Shaping a minibinder against 7-carboxy-7-deazaguanine synthase

This site on bacterial 7-carboxy-7-deazaguanine synthase posed a problem of mixed chemistry. Leucines, a cysteine and a proline lay among glutamates and arginines on a largely helical surface, so a binder had to cover nonpolar groups while accommodating charges of both signs.

The target sequence: MSLRICEIFKSIQGESTFAGRPCVFVRLVGCNLRCAWCDTAYSHEGGEDLSAEAVLARIDALGGGLPHMLVEFTGGEPLLQPEAVALANRLARDGRTVLVETNGSLDISALHPDVAAIVDMKGPSSGESAKMDTENLERLRARDEVKFVIADRLDWERMLCLLPRIDARRNPVNLSPVPGILAAADLARWMLDADLDARLNLQLHKHIWPAEARGV

The starting binder, of 94 residues: MSREEFDARMAELMALYRREPRTLRMMKYAHAYGRKQGSAQAERDAHEGIASLVYRAVKRLGRESPQSRAALRLLREMGIGETYERIKAPKDRR

Structure prediction before any mutation:
Amino acid sequence: MSLRICEIFKSIQGESTFAGRPCVFVRLVGCNLRCAWCDTAYSHEGGEDLSAEAVLARIDALGGGLPHMLVEFTGGEPLLQPEAVALANRLARDGRTVLVETNGSLDISALHPDVAAIVDMKGPSSGESAKMDTENLERLRARDEVKFVIADRLDWERMLCLLPRIDARRNPVNLSPVPGILAAADLARWMLDADLDARLNLQLHKHIWPAEARGV
Amino acid sequence: MSREEFDARMAELMALYRREPRTLRMMKYAHAYGRKQGSAQAERDAHEGIASLVYRAVKRLGRESPQSRAALRLLREMGIGETYERIKAPKDRR
Repeated sequence: MSLRICEIFKSIQGESTFAGRPCVFVRLVGCNLRCAWCDTAYSHEGGEDLSAEAVLARIDALGGGLPHMLVEFTGGEPLLQPEAVALANRLARDGRTVLVETNGSLDISALHPDVAAIVDMKGPSSGESAKMDTENLERLRARDEVKFVIADRLDWERMLCLLPRIDARRNPVNLSPVPGILAAADLARWMLDADLDARLNLQLHKHIWPAEARGV
Repeated sequence: MSREEFDARMAELMALYRREPRTLRMMKYAHAYGRKQGSAQAERDAHEGIASLVYRAVKRLGRESPQSRAALRLLREMGIGETYERIKAPKDRR
């Protein structure tokens, strides 16, 4: 039983309500989508096969067992690897704070309820909105969050259609502008004008590290 | 159902929520999105959004209230009744 791993590294979580917290990131290889705005395309192929115990040892070497440390499974798409789901669930059951970032196209129900799933809902600009499993919005668990990446008014309008399916008092809604395409100020204005119960979700880590950095 | 018939039912549905400006605004957004895009996916998204808004109102007001009964009848006439039941089932289990 093995996981196909792109990289494992310690850095600062830059997004979600967990933004600003130290985190060990486990990036899985492979994705079932080819989104236009993907900034981790390098994780679609390659990597190395590691046992769950080897992955856990690397997590712990980076401080992933400390009480304040987040552990996040991301990628590619973690839900494509049953062994990644099993490890995430195991770590959550053991009392760690575990996040899974998922592209929204696969059923999140396999994740243990104590895992915080950050569920993306890809908009039309991504080219992949038709592949979203929007039933995930009815499957959200108490710790889960929803992310919408917004490039233009069409993405915004589709997000507004989906928003009634999310109880924002229970599950935070994170809106991220596509860097270089939609100015953060414009998205913020749209949110304020609509009195939207959502969060402006800027990628803090891109303000800390060089843009081309990996493993940070 | 013709576009005109659907829009007339949509107007009746929106009128039920005239004193709930957030619900009404969100219904208008969903309907406009479905019409503007015209795709089957956009129409499904709009219908699911409208159904969810009705579900929240029914939970608040009770299924037997006159407003809830009228809203549910309109959803059935608009062909959104099955969508409503699909949205309702998992939410009721929470």

All structures and outcomes here came from prediction, not from measurement. Each step changed the baseline, meaning the best design so far. Changes were always to the binder, and three-letter names denote target residues unless assigned to the binder.

1. The first step changed arginine 25 to alanine, tyrosine 29 to histidine, alanine 46 to asparagine and lysine 91 to arginine. The tyrosine had rested on Leu160, the lysine had met Glu138 and the Arg165 backbone, and the others only grazed the target. The result was far inferior by the score and was dropped. No reliable binding mode emerged, and no single change could be blamed.

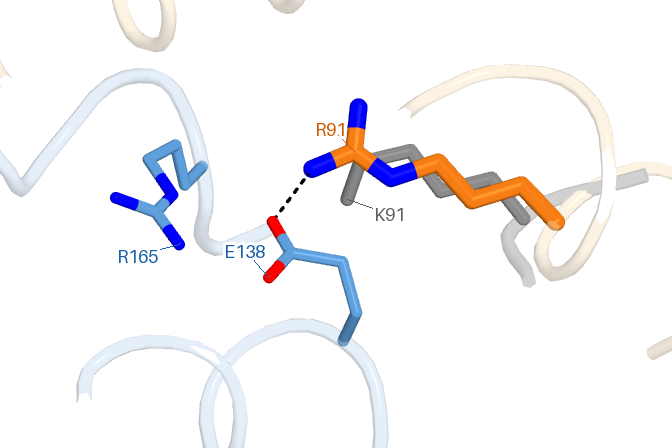
Lysine 91 to arginine beside Glu138 and Arg165, with the old side chain gray, the new one orange and target residues blue. These views use one predicted model apiece and draw its polar contacts as dashes; the discussion ignores those that don't recur across predictions.

2. Changing methionine 26 to phenylalanine replaced a helix 2 side chain lying against Leu163 and Pro164. This was predicted to stabilize the complex greatly and became the baseline. The ring kept the same partners, probably covering this nonpolar patch with a broader, more rigid surface than methionine offered.

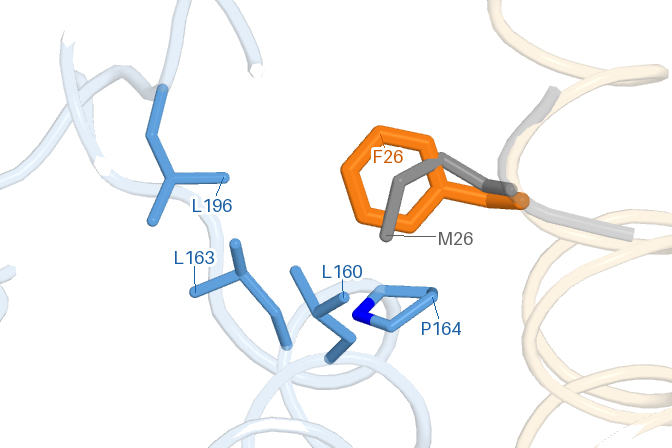
Methionine 26 to phenylalanine, with Leu160, Leu163, Pro164 and Leu196.

3. In helix 5, proline 90 to arginine came with lysine 91 to methionine. The proline had leaned on Glu138, while the lysine now only brushed Glu138 and Arg165. The pair was superior by the score and was kept. The arginine formed salt bridges with Glu135 and Glu138, plausibly outweighing its closeness to Arg165 and the lost bridge from binder Arg86 to Glu135. The methionine hardly reached Glu138, though its effect was not isolated.

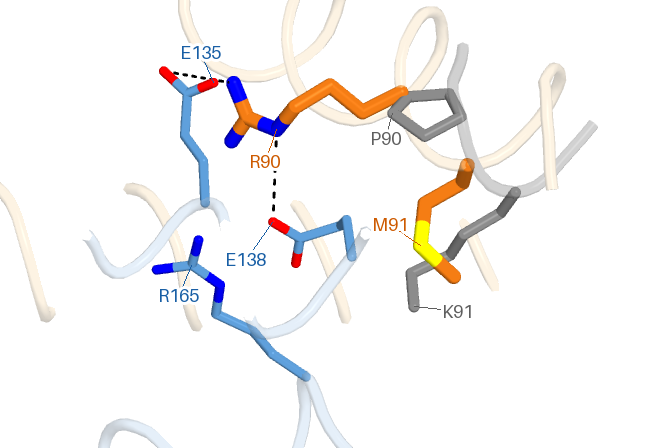
Proline 90 to arginine and lysine 91 to methionine, near Glu135, Glu138 and Arg165.

4. Helix 3 received alanine 46 to methionine and serine 52 to glutamine. The alanine had skimmed Cys161, and the serine had sat against Arg165. Together they were predicted to destabilize the complex severely, and the baseline stood. Both positions kept their partners, while contacts elsewhere with Ala130 and Glu138 disappeared. The longer side chains may have shifted the binder, but the contacts explained little of so large a fall.

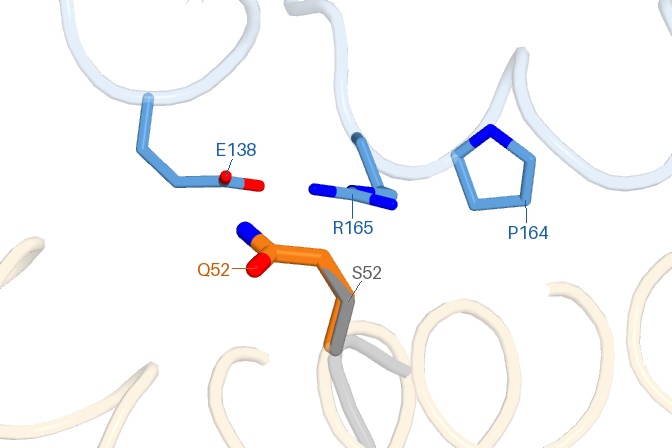
Serine 52 to glutamine, with Glu138, Pro164 and Arg165.

5. This step combined arginine 25 to threonine, tyrosine 29 to histidine, alanine 30 to tyrosine and glutamine 41 to aspartate. The arginine and glutamine had hydrogen-bonded to the backbones of Ala194 and Ser129, respectively, while the tyrosine covered Leu160 and the alanine grazed Cys161. Far inferior by the score, the variant was discarded. It had no dependable placement, and crowding by the new ring was only one possible cause.

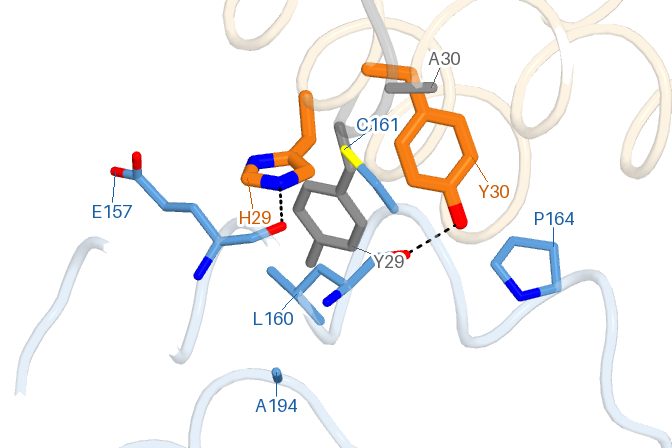
Alanine 30 to tyrosine and tyrosine 29 to histidine, near Glu157, Leu160 and Cys161.

6. Next came phenylalanine 26 to isoleucine, alanine 30 to valine, serine 52 to valine and arginine 90 to histidine. In order, the old residues had covered Leu163 and Pro164, brushed Cys161, touched Arg165, and bridged Glu135 and Glu138. The set was predicted to destabilize the complex greatly and was rejected. No convincing pose remained, perhaps because an aromatic contact and the glutamates' charged partner were removed together.

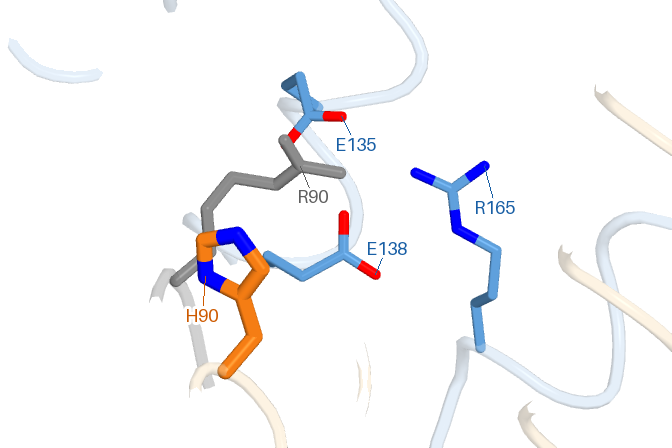
Arginine 90 to histidine, with Glu135, Glu138 and Arg165.

7. Tyrosine 33 to tryptophan was paired with leucine 53 to methionine. The tyrosine, in helix 2, had lain across Glu157, Arg158 and Cys161, and the leucine against Pro164. This design was inferior by the score and was not kept. The methionine still met Pro164, and the tryptophan reached Leu154, but binder Gln37 lost its contact there. The larger ring may merely have traded one contact for another.

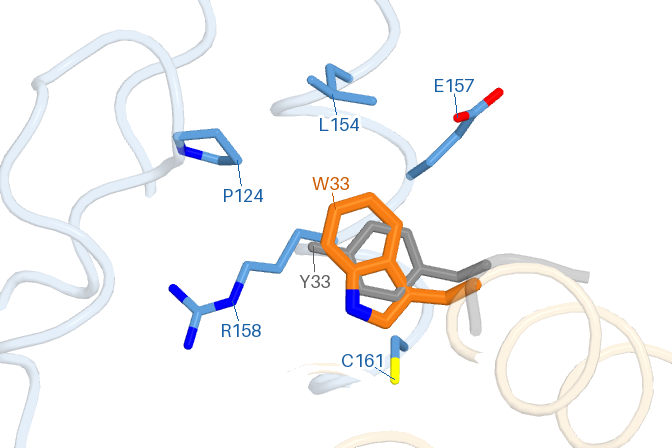
Tyrosine 33 to tryptophan, among Leu154, Glu157, Arg158 and Cys161.

8. A lone change, tyrosine 33 to histidine, altered the same ring over Glu157, Arg158 and Cys161. It was predicted to destabilize the complex sharply, so tyrosine stayed. Histidine retained those neighbors, although binder Lys36 and Gln41 lost packing against Glu157 and Ala130, respectively. A smaller, more polar ring probably made a poorer cover for the cysteine and the hydrocarbon stems of the charged residues.

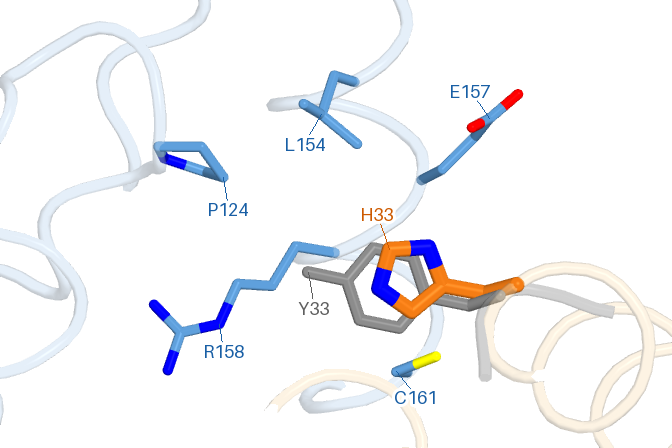
Tyrosine 33 to histidine, among Leu154, Glu157, Arg158 and Cys161.

9. The changes here were aspartate 45 to tryptophan, alanine 46 to leucine, arginine 56 to glutamate and arginine 94 to aspartate. The original aspartate had paired with Arg158, the alanine had skimmed Cys161, and the arginines had met the Pro164 backbone and Glu138, respectively. By the score this was far inferior, and it was abandoned. The binder could not be placed reliably. Added bulk, a lost hydrogen-bond donor or an acid near Glu138 could each have contributed.

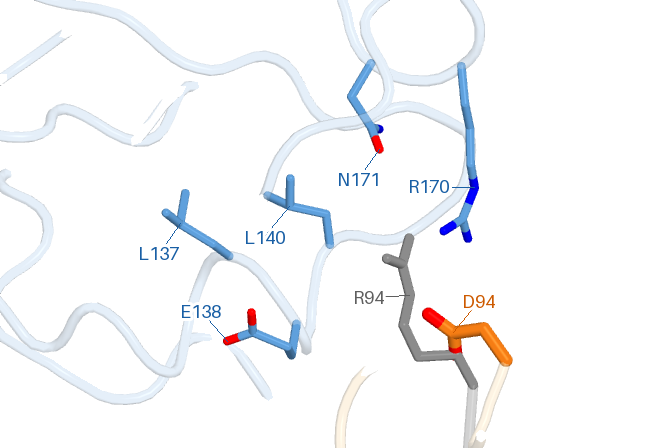
Arginine 94 to aspartate, near Leu137, Glu138 and Arg170.

10. Tyrosine 33 to aspartate accompanied glutamate 48 to glutamine and serine 52 to glutamine. The ring had spanned Glu157, Arg158 and Cys161, and the other two had contacted Arg165, the glutamate through a salt bridge. The combination was predicted to destabilize the complex greatly, leaving the baseline in place. The new aspartate bridged to Arg158, and binder Gln48 hydrogen-bonded to Glu135. These polar gains apparently could not offset losses that included the ring and the glutamate's bridge.

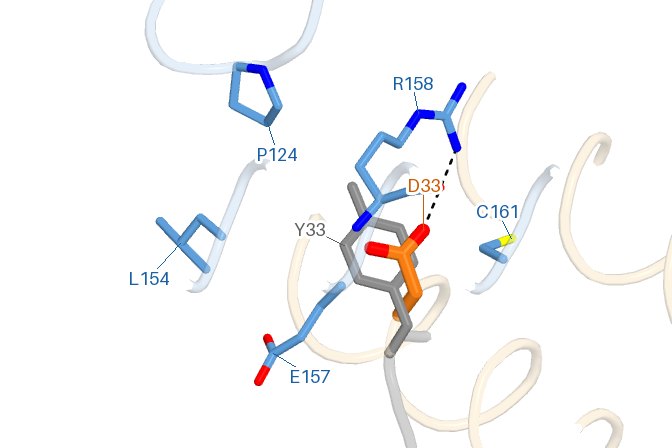
Tyrosine 33 to aspartate, with Glu157, Arg158 and Cys161.

11. Arginine 90 to lysine preserved the charge that had engaged Glu135 and Glu138. The lysine was inferior by the score, and arginine was retained. It bridged to Glu135 but only rested against Glu138, suggesting that arginine's broad guanidinium group was better shaped to serve both carboxylates.

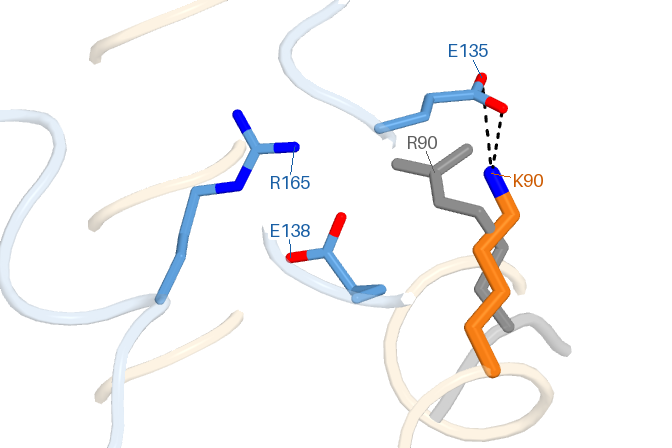
Arginine 90 to lysine, with Glu135, Glu138 and Arg165.

12. This step changed tyrosine 29 to asparagine, aspartate 45 to valine and leucine 61 to aspartate. The tyrosine had covered Leu160, the aspartate had bridged to Arg158, and the leucine had no lasting target contact. The trio was predicted to stabilize the complex and became the baseline. The asparagine still touched Leu160 and hydrogen-bonded to the Glu157 backbone, while the valine nestled against Arg158, Cys161 and Leu162. Binder Arg22 gained backbone bonds to Ala194 and Asp195, and position 61 stayed out of contact. Backbone bonding and nonpolar packing together probably repaid the lost salt bridge.

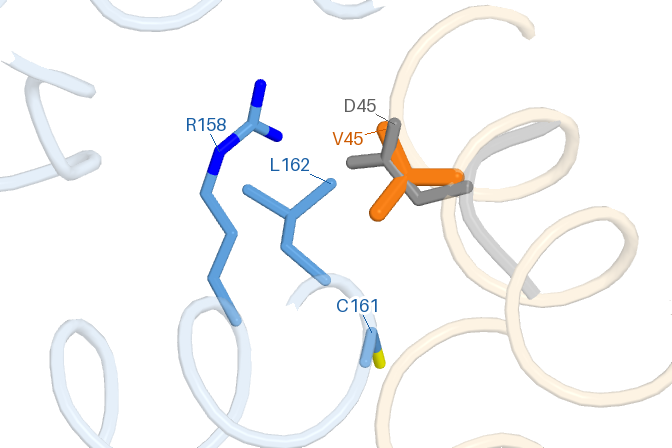
Aspartate 45 to valine, beside Arg158, Cys161 and Leu162.

13. Asparagine 29 to glycine, valine 45 to isoleucine, arginine 56 to lysine and arginine 94 to glutamate followed. The valine had touched Arg158, Cys161 and Leu162. The others had bonded to target backbone: position 29 at Glu157, 56 at Pro164 and Ile166, and 94 at Arg165. The design proved far inferior by the score and was set aside. No trustworthy pose was found, but glycine may have loosened helix 2, and Glu138 may have repelled the glutamate.

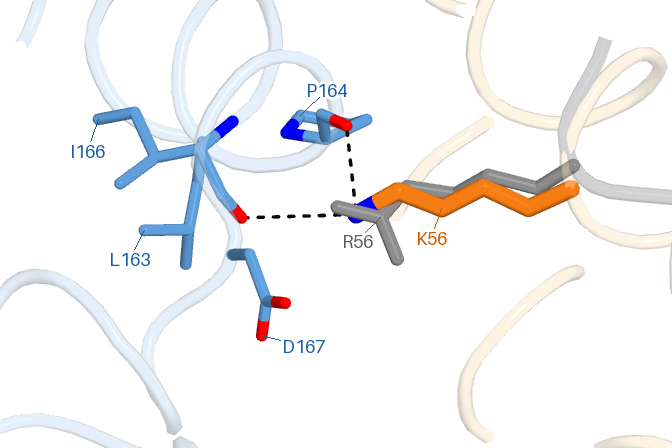
Arginine 56 to lysine, near Leu163, Pro164, Ile166 and Asp167.

14. Tyrosine 33 to phenylalanine was joined by glutamine 41 to glutamate, serine 52 to alanine and arginine 56 to lysine. The tyrosine and glutamine had both hydrogen-bonded to Arg158, while the serine and arginine had contacted Pro164. These changes were predicted to stabilize the complex, and all were carried forward. The phenylalanine kept the ring's packing, the glutamate formed a salt bridge with Arg158, and the alanine fitted against Pro164 and Arg165. The lysine held the backbone bond to Pro164 but not that to Ile166. A charged partner for Arg158 plausibly made the tyrosine hydroxyl dispensable, though no change was isolated.

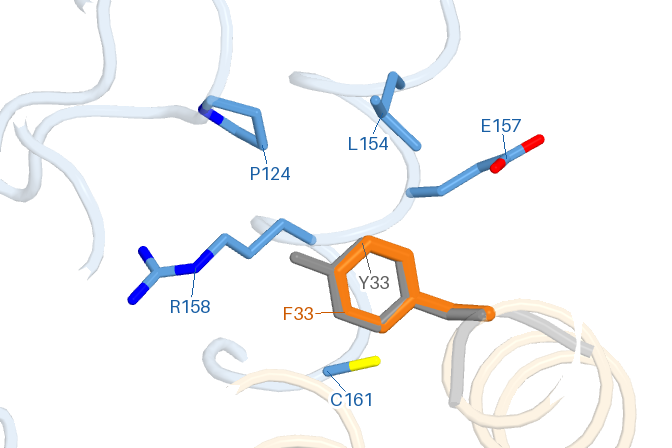
Tyrosine 33 to phenylalanine, among Leu154, Glu157, Arg158 and Cys161.

15. Methionine 91 to glutamate replaced a residue in only glancing contact with Glu138, Pro164 and Arg165. The variant was inferior by the score, so methionine remained. The new carboxylate sat close to Glu138, making repulsion the likely cause.

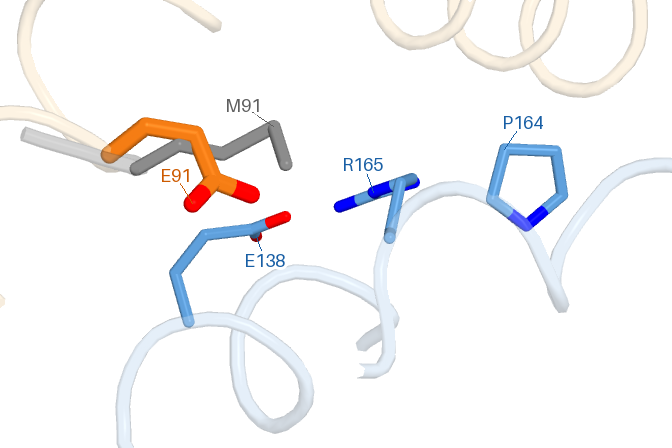
Methionine 91 to glutamate, with Glu138, Pro164 and Arg165.

16. Arginine 25 to glutamate came with phenylalanine 26 to threonine, phenylalanine 33 to lysine and glutamate 48 to serine. The arginine had touched Ala194, the rings had lain along the stretch from Leu154 to Pro164, and the glutamate had paired with Arg165. Predicted to destabilize the complex severely, the set was dropped. The lysine bridged to Glu157 and the serine hydrogen-bonded to Arg165, but position 25 disengaged and the threonine missed Leu163 and Pro164. Lost aromatic packing was probably much of the cost.

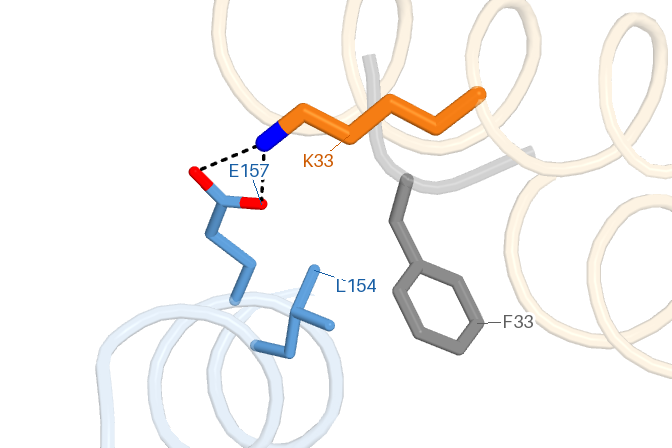
Phenylalanine 33 to lysine near Leu154 and Glu157, with the old binder laid onto the new pose.

17. Methionine 1 to valine was combined with glutamate 48 to aspartate. The methionine had no persistent target contact, and the glutamate had bridged to Arg165. The result was comparable by the score, and the baseline was unchanged. The valine made no lasting contact either, and the aspartate kept the bridge, suggesting that either acid could reach.

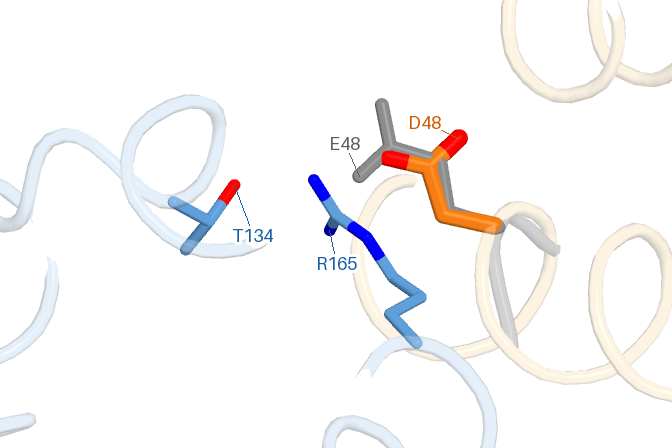
Glutamate 48 to aspartate, with Thr134 and Arg165.

The best design came from step 14 and also carried the changes of steps 2, 3 and 12. It was far superior to the start by the score, with a confidently predicted interface.

Its sequence: MSREEFDARMAELMALYRREPRTLRFMKNAHAFGRKQGSAEAERVAHEGIAALVYKAVKRDGRESPQSRAALRLLREMGIGETYERIKARMDRR

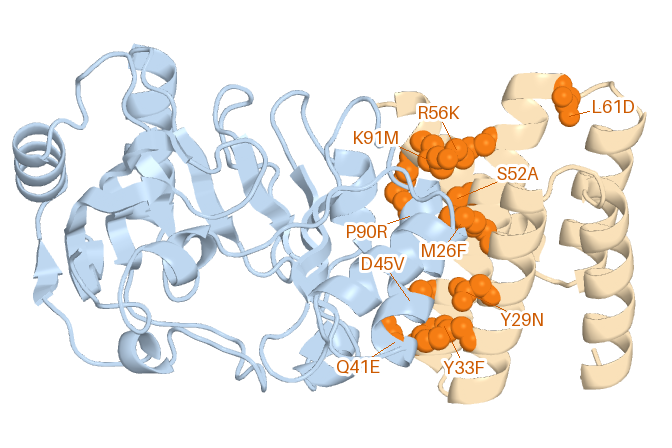
The final complex, with the target pale blue, the binder pale orange and side chains differing from the start as orange spheres.

The predictions favored a nonpolar center carried by binder helix 2, with phenylalanine at 26 over Leu160, Leu163 and Pro164, and phenylalanine at 33 across Leu154, Glu157, Arg158 and Cys161. Valine at 45 and alanine at 52 extended that surface, and asparagine at 29 bonded to target backbone, as did basic residues at 22 and 56. Around the center, the predictions favored complementary charges: an acid at 41 for Arg158, an acid at 48 for Arg165, and arginine at 90 for Glu135 and Glu138.

Single changes supported the choices at 26 and 90 most directly, and argued against histidine at 33, lysine at 90 and glutamate at 91. Less certainly, because the changes came in groups, the predictions also disfavored charge at 33, an acid at 94 and larger side chains at 30, 46 and 52.